# Substitutions in a nanobody against N-carbamoyl-L-amino acid hydrolase

The target is N-carbamoyl-L-amino acid hydrolase from Gammaproteobacteria.

Target sequence: MVEAINGARRLNCRFTGEAGHAGTVPMLHRKDALAAAAEWMVQVENLTRQRGGNLVATVGTLRCAPGAVNVIPGEVQLTLDIRARRMRR

Starting nanobody, numbered sequentially: QVQLQESGGGLVQAGGSLRLSCAASGRDLEDYMIGWFRQAPGKEREFVAAIHLDINVSYDADSVKGRFAISRDNAKNTVYLQMNSLKPEDTAVYYCAALRIGIHPNSQPEYDYWGQGTQVTVSS

The predicted pose of the binder on its target:
């Protein structure tokens, strides 16, 4: 029998923003995909802790594009693994 | 409060493509995430993909990565599932579902509204 909580669940998550020059786009007009992903990851951590019940969630990989130091990221791809922590029995 | 109607299912040969549509109506739709699930005969319903209606974040399952793409039409509150490189194991009833925004899009108990389903059959 497969338990819905007791198996690994893996999601490929894509955050889409708008790339732009880091020195010229005003903060209020930014669509920064990496900043959005970071905020989302903090929310995942907090809500998972609040949910309890042996639920664990992990962002194990992250890539951002274009990946240049002077460019606001326009896309982030990350993975989310959601599972119930295995219990000894 | 949210009504969902799937369309676009049918019979297709392996390697082919289909695009499913989920038309959403109701109030405060921007507060929801729309997901696609599928259920093959004798199997549990499984998550396929999901997309937010108000922000540019989408999710897909490993089993469909690179083959299926979820998108939306902001003007019509319609979510699409573009299915490419279809395989016989993709044969299932596909359901769309809506959930008030949360962080675990692949959990079926978290979705509040469900469509009636549309059959996709992939022949070899």
């Amino acid at each position: 029998m497969v338990e819905a909580i007791n198996g690994a669940r893996r999601l490929n998550c894509r955050f889409t923003g708008e790339a732009g020059h880091a020195g010229t786009v005003p903060m209020l007009h930014r669509k920064d995909a990496l900043a959005a992903a970071a905020e989302w990851m903090v929310q995942v951590e907090n809500l998972t802790r609040q949910r309890g019940g042996n639920l664990v969630a992990t962002v194990g990989t992250l890539r951002c594009a274009p990946g240049a130091v002077n460019v606001i990221p326009g896309e982030v791809q990350l993975t989310l693994d959601i599972r119930a922590r295995r219990m000894r029995r | 409060q949210v009504q969902l109607q799937e369309s676009g299912g049918g019979l297709v040969q392996a390697g082919g493509s289909l695009r499913l549509s989920c038309a959403a109506s109701g109030r405060d739709l921007e507060d929801y995430m729309i997901g696609w699930f599928r259920q093959a005969p004798g199997k549990e319903r499984e998550f396929v993909a999901a997309i937010h209606l108000d922000i540019n974040v989408s999710y897909d399952a490993d089993s469909v990565k690179g083959r299926f793409a979820i998108s939306r039409d902001n003007a019509k509150n319609t979510v699409y599932l573009q299915m490419n490189s279809l395989k016989p194991e993709d044969t299932a009833v596909y359901y769309c579902a809506a959930l008030r925004i949360g962080i675990h899009p692949n959990s079926q108990p978290e979705y509040d509204y469900w469509g009636q389903g549309t059959q996709v059959t992939v022949s070899s």

All structures and outcomes here are computed rather than measured, so real binding may differ.

## Step 1: N56E and S58T

In the binder's CDR2, N56 and S58 form backbone hydrogen bonds with target T16 and R14. Is a colleague right to expect weaker binding from N56E with S58T?

Yes, predicted binding falls below the reference, here the starting design. No reliable pose emerges, leaving the cause open.

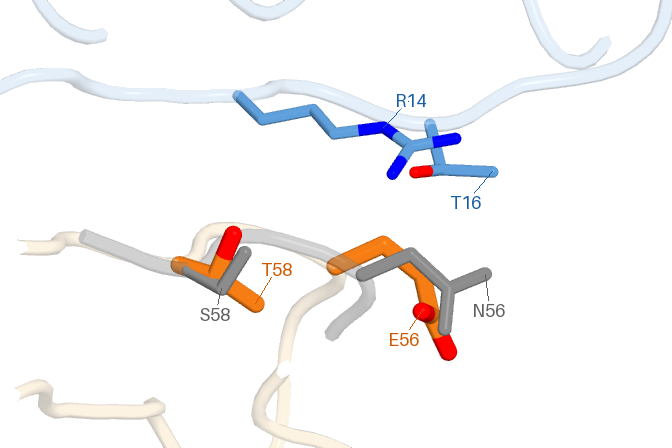
N56E and S58T beside target R14 and T16, with old side chains gray, new ones orange and target residues blue. Dashes in these pictures mark polar contacts in a single prediction; the discussion ignores those that don't recur across predictions.

## Step 2: N56H and Y59V

Binder N56 rests on target T16, while Y59 touches target C13 and hydrogen-bonds to W40. Judge N56H with Y59V: does predicted binding drop?

Yes, it drops, and the placement is uncertain. Valine may be too short to replace the tyrosine, though N56H could also be responsible.

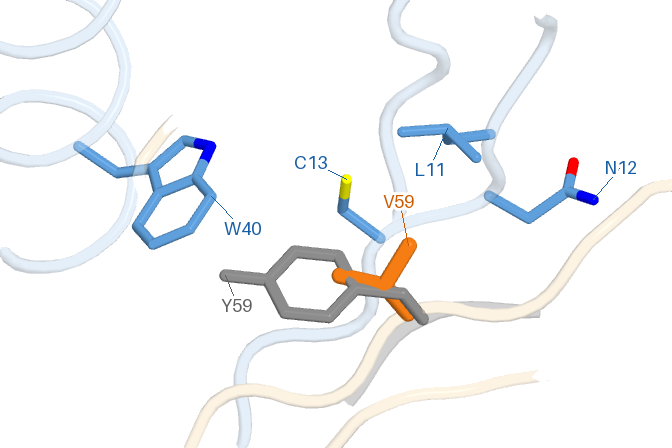
Y59V near target C13 and W40.

## Step 3: I103V and E110W

In CDR3, I103 lies against target V44 and L47, and E110 forms a salt bridge with target R51. Could I103V with E110W boost binding?

No, predicted binding falls sharply, with no dependable pose. Valine offers less hydrophobic surface and tryptophan cannot form the salt bridge, so either may hurt.

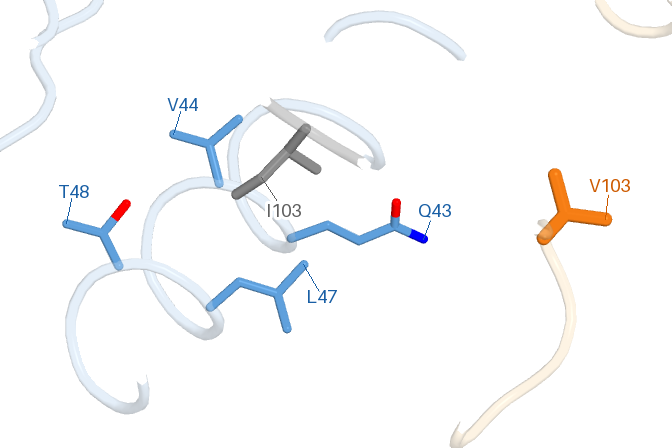
I103V, laid onto the earlier pose, near target V44 and L47.

## Step 4: N56L, Y59I and N106M

Binder N56 meets target T16, Y59 meets C13 and W40, and N106 meets L11. Do N56L, Y59I and N106M weaken binding, as a colleague suspects?

Yes, the model predicts much weaker binding and cannot settle on a pose. Each substitution removes a polar group, but their effects cannot be separated.

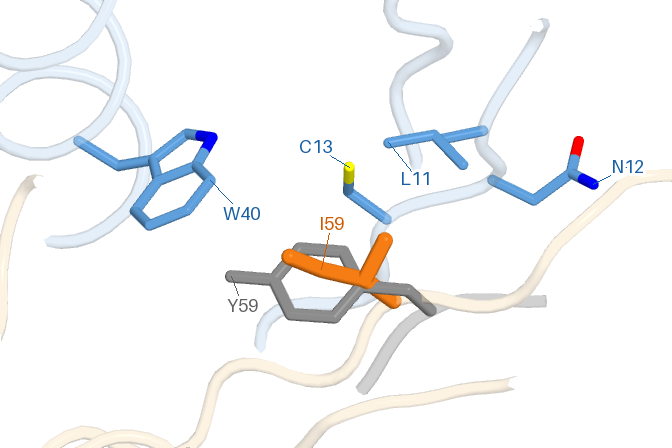
Y59I near target C13 and W40.

## Step 5: V57I, I101E and I103L

Binder V57 touches target F15, I103 touches V44 and L47, and I101 has no steady partner. Judge V57I, I101E and I103L: does predicted binding drop?

Yes, steeply, and no convincing pose remains. The new charge at 101 might disturb CDR3, or the larger residue at 57 might fit poorly.

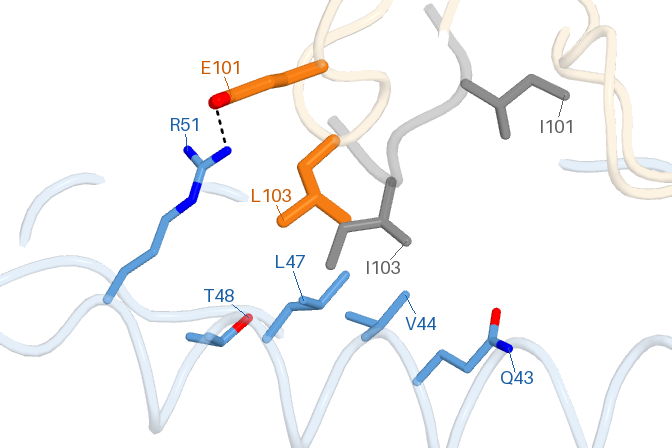
I103L and I101E near target V44, L47 and R51.

## Step 6: N56I, I103Y and E110Y

Binder N56 contacts target T16, I103 contacts V44 and L47, and E110 pairs with R51. Could N56I, I103Y and E110Y strengthen binding?

No, it is predicted to be far weaker, with the pose unresolved. Crowding at the target helix and loss of the charge pair are plausible causes.

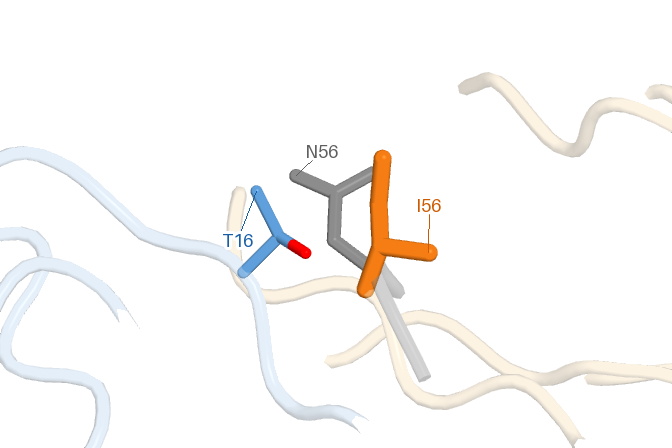
N56I beside target T16.

## Step 7: V57L, S58R and Y59D

Binder V57, S58 and Y59 run along target F15, R14 and C13, with Y59 also reaching W40. A colleague expects V57L, S58R and Y59D to bind more poorly. Do you agree?

The prediction agrees, by a wide margin, and gives no trustworthy pose. Arginine may repel target R14, and aspartate probably suits the hydrophobic site at 59 poorly.

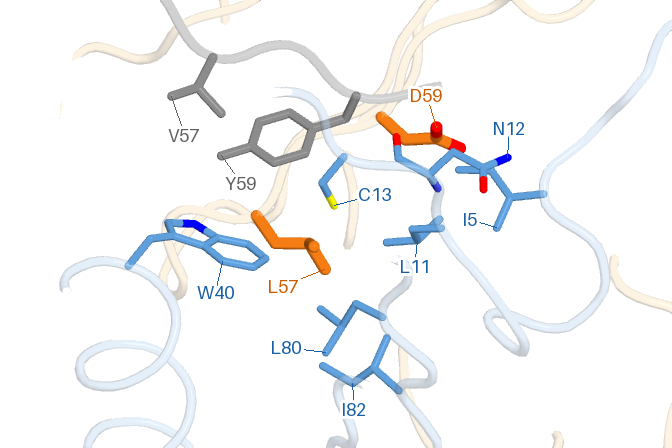
Y59D and V57L near target L11, C13 and W40.

## Step 8: I103L and S107Y

Binder I103 sits on target V44 and L47, while S107 has no stable contact. Judge I103L with S107Y: does predicted binding drop?

No, it climbs, and this variant becomes the reference. L103 extends its packing to target W40 and Q43, while Y107 lies against target L55 and R51, hydrogen-bonding to the latter. Binder H104 also gains a hydrogen bond to target T48. Broader coverage of the helix probably helps, though the substitutions share the credit.

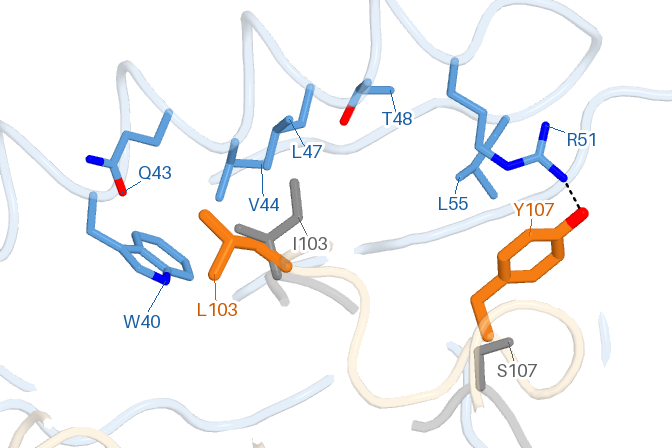
I103L and S107Y with target W40, Q43, V44, L47, R51 and L55.

## Step 9: G102F and N106G

Binder G102 has no steady partner, while N106 touches target L11 and I82 and hydrogen-bonds to the A8 backbone. Could G102F with N106G boost binding?

No, predicted binding declines. F102 reaches target W40 and L47, but G106 only grazes target R9 and L11. Binder L103 loses target W40 and Q43, and H104 its bond to T48, suggesting a less well seated loop.

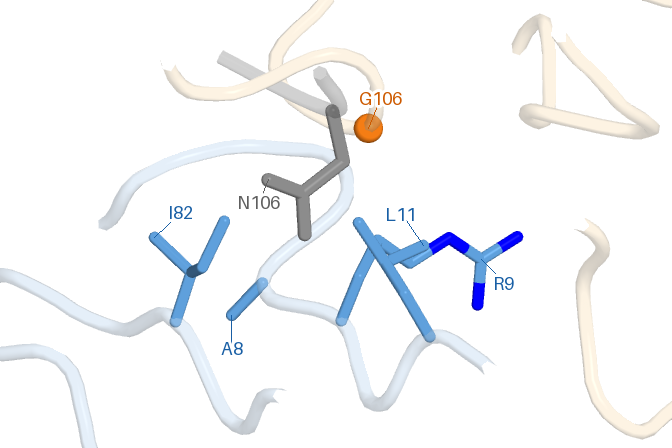
N106G near target A8, R9, L11 and I82.

## Step 10: S58T and P109E

Binder S58 pairs with the backbone of target R14, and P109 makes no lasting contact. Is a colleague right that S58T with P109E binds more poorly?

No, predicted binding is comparable, and the reference stays. T58 keeps the backbone bond, which needs no particular side chain, and E109 finds no partner. Binder D62 gains a salt bridge to target R10, while Y107 leaves target L55.

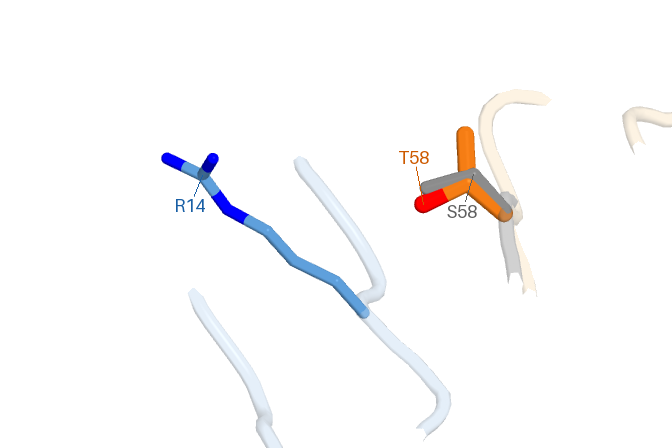
S58T beside target R14.

## Step 11: L103E and N106W

Binder L103 covers target W40, Q43, V44 and L47, and N106 contacts A8, L11 and I82. Judge L103E with N106W: does predicted binding drop?

Yes, severely, with no credible pose. A charge on the largely hydrophobic helix face is probably costly, and tryptophan may be too bulky at 106.

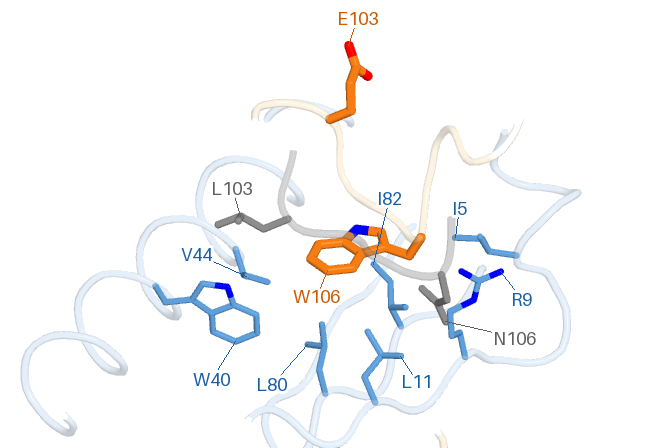
N106W and L103E near target L11, W40, V44 and I82.

## Step 12: S58T, N106G and P109E

Binder S58 bonds to target R14, N106 bonds to the A8 backbone, and P109 is unengaged. Could S58T, N106G and P109E improve binding?

No, it is predicted to weaken. Binder Y107 gains target R9 and I82, but L103 and H104 lose the same helix contacts as in step 9. Since the other substitutions were neutral together in step 10, N106G is implicated: asparagine probably anchors the loop.

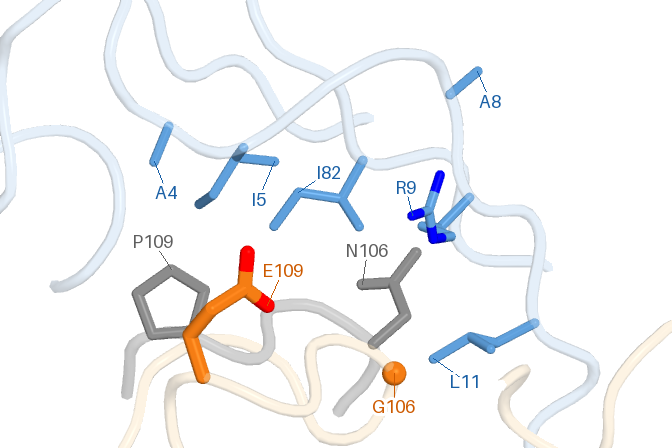
N106G and P109E near target A4, A8, R9 and L11.

## Step 13: S58E, Y59M and H104Y

Binder S58 bonds to the target R14 backbone, Y59 touches C13 and W40, and H104 touches T48, L55 and I82. Do S58E, Y59M and H104Y weaken binding, as a colleague thinks?

No, predicted binding is stronger, making this the new reference. E58 adds a salt bridge to target R14. Y104 keeps the histidine's partners and adds target L47, R51 and a hydrogen bond to the T48 backbone. M59 retains only target C13, while binder I55 takes up target W40 and N56 releases T16. The charge pair and larger ring plausibly help, but neither is tested alone.

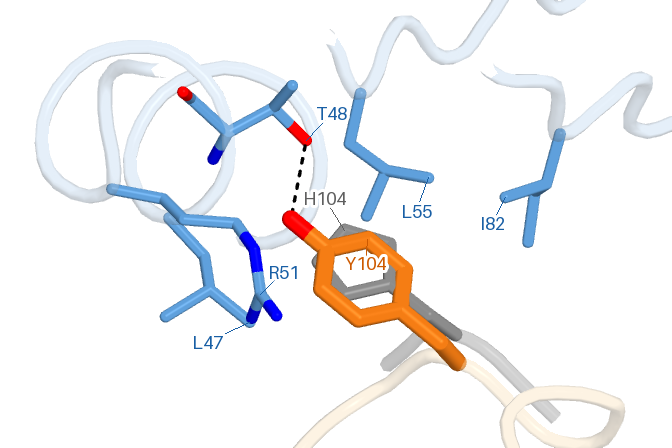
H104Y among target L47, T48, R51, L55 and I82.

## Step 14: N106G, E110G and Y111V

Binder N106 holds target A8 and L11, E110 pairs with R51, and Y111 has no steady contact. Judge N106G, E110G and Y111V: does predicted binding drop?

Yes, greatly. The pose shifts, none of the new residues holds the target, and binder I55 leaves target W40. Removing two polar anchors and adding flexible glycines probably loosens CDR3.

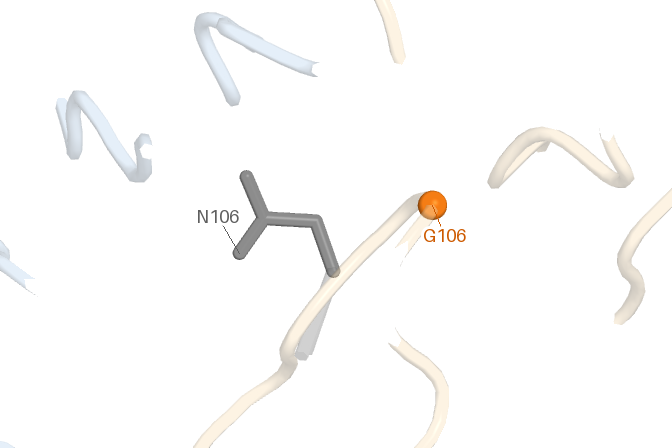
N106G, with the old binder laid onto the new pose and no target residue close enough to draw.

## Step 15: I55A and G102F

Binder I55 leans on target W40, and G102 brushes L47. Could I55A with G102F boost binding?

No, predicted binding is much poorer. A55 loses target W40 and F102 picks it up, but binder Y104 loses target L47 and N106 its bond to A8. As in step 9, phenylalanine may unsettle the loop, although it is never tested alone.

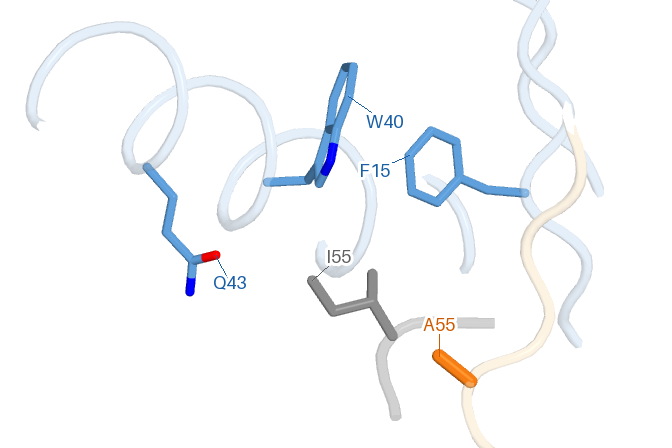
I55A near target F15, W40 and Q43.

## Step 16: P109E and E110G

Binder P109 now touches target A4, and E110 pairs with R51. Is a colleague right to expect poorer binding from P109E with E110G?

Yes, predicted binding is weaker. E109 only skims target E3, a like charge, and G110 contacts nothing steadily. The lost salt bridge is a likely cause, though losing the proline's packing may contribute.

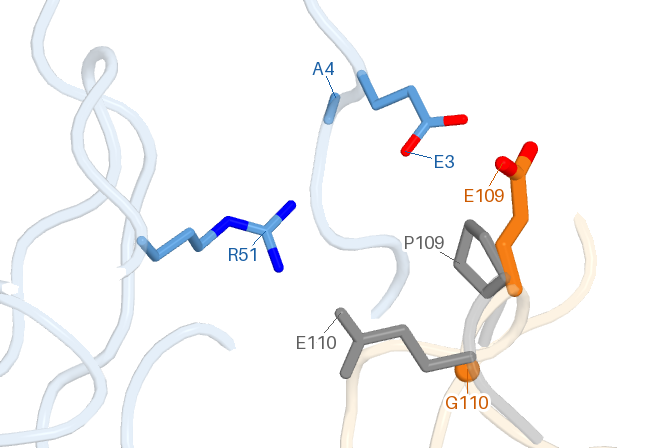
P109E and E110G with target E3, A4 and R51.

## Step 17: M59Y, G102F and Y111V

Binder M59 touches target C13, G102 grazes L47, and Y111 has no regular partner. Judge M59Y, G102F and Y111V: does predicted binding drop?

Yes, by a large margin, and the pose moves. Y59 regains its hydrogen bond to target W40, and F102 also meets that ring, while binder I55 loses it. The aromatics may compete for space, or Y111 may support the loop from within.

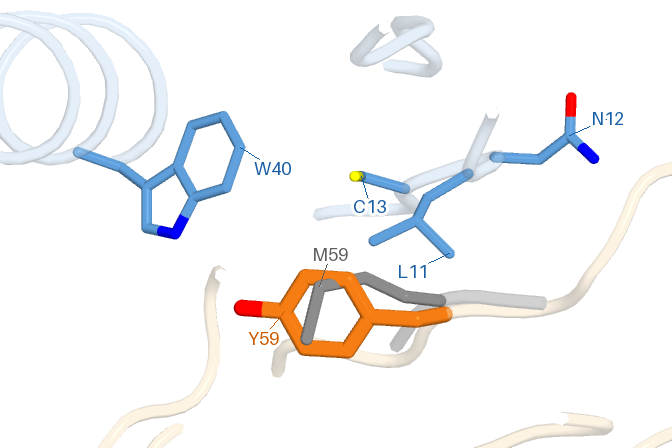
M59Y near target C13 and W40.

## Step 18: V57I, E58T and Y111V

Binder V57 rests on target F15, E58 pairs with R14, and Y111 lacks a steady contact. Could V57I, E58T and Y111V raise affinity?

No, predicted affinity falls markedly, and the pose is uncertain. Threonine cannot keep the salt bridge, but V57I and Y111V also appear in earlier steep declines, so the cause is unresolved.

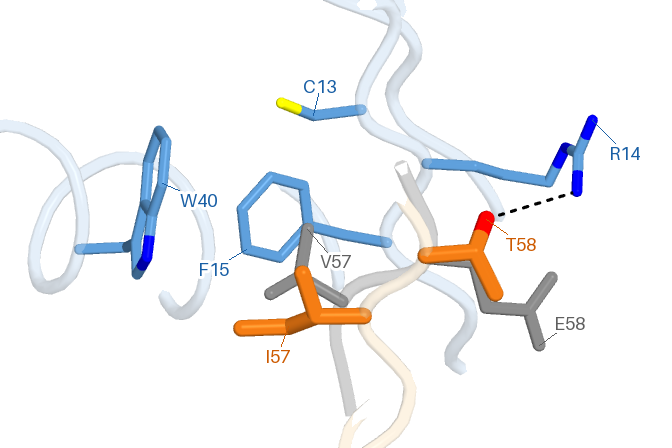
V57I and E58T near target R14 and F15.

## Step 19: I55A, E58T and N106G

Binder I55 touches target W40, E58 pairs with R14, and N106 holds A8 and L11. A colleague expects I55A, E58T and N106G to bind more poorly. What is your view?

Predicted binding is indeed far weaker. A55 loses target W40, T58 keeps only the backbone bond to R14, and G106 makes just glancing contacts. Binder N56 regains target T16, which apparently cannot offset these losses.

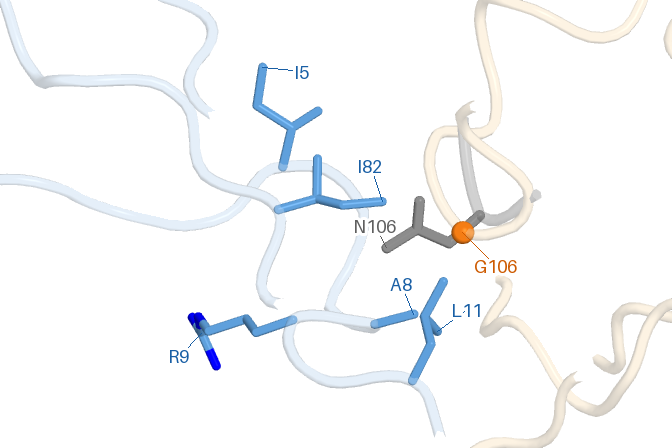
N106G near target A8, R9 and L11.

## The resulting design

The best design comes from step 13 and carries S58E, Y59M, I103L, H104Y and S107Y. It is predicted to bind far better than the start, with moderate confidence in the modelled interface.

Its sequence is: QVQLQESGGGLVQAGGSLRLSCAASGRDLEDYMIGWFRQAPGKEREFVAAIHLDINVEMDADSVKGRFAISRDNAKNTVYLQMNSLKPEDTAVYYCAALRIGLYPNYQPEYDYWGQGTQVTVSS

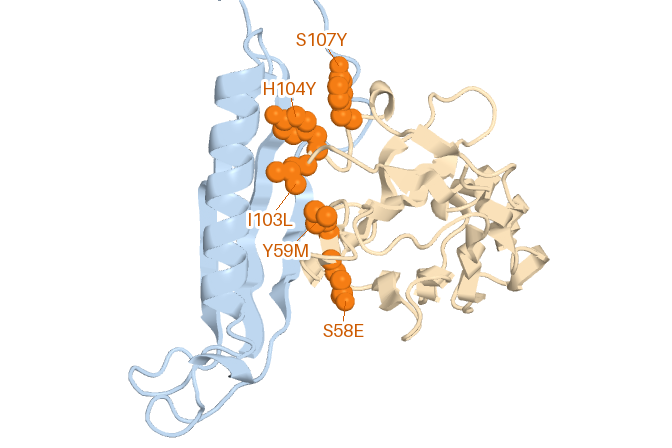
The final complex, with the target pale blue, the binder pale orange and side chains that differ from the start as orange spheres.

## What this target wants

Along the target strand from L11 to F15, the predictions favor backbone pairing through binder 58 and 60, with an acidic residue at 58 facing target R14. Hydrophobic I55, V57 and M59 cover target W40, F15 and C13. Framework D60 and D62 hydrogen-bond to target N12, and binder F47 and P105 cover target L11, though these four positions are never varied.

At the target helix, the predictions favor aliphatic leucine at binder 103 against target V44 and L47, tyrosines at 104 and 107 that combine packing with hydrogen bonds to target T48 and R51, and glutamate at 110 opposite R51. Binder 106 appears to need a compact polar side chain, here asparagine, to reach the target A8 backbone.

Glycine at 106 is the best-supported substitution to avoid. Charge at 103, phenylalanine at 102, alanine at 55, valine at 111 and replacement of E110 also accompany weaker predicted binding, although always alongside other substitutions.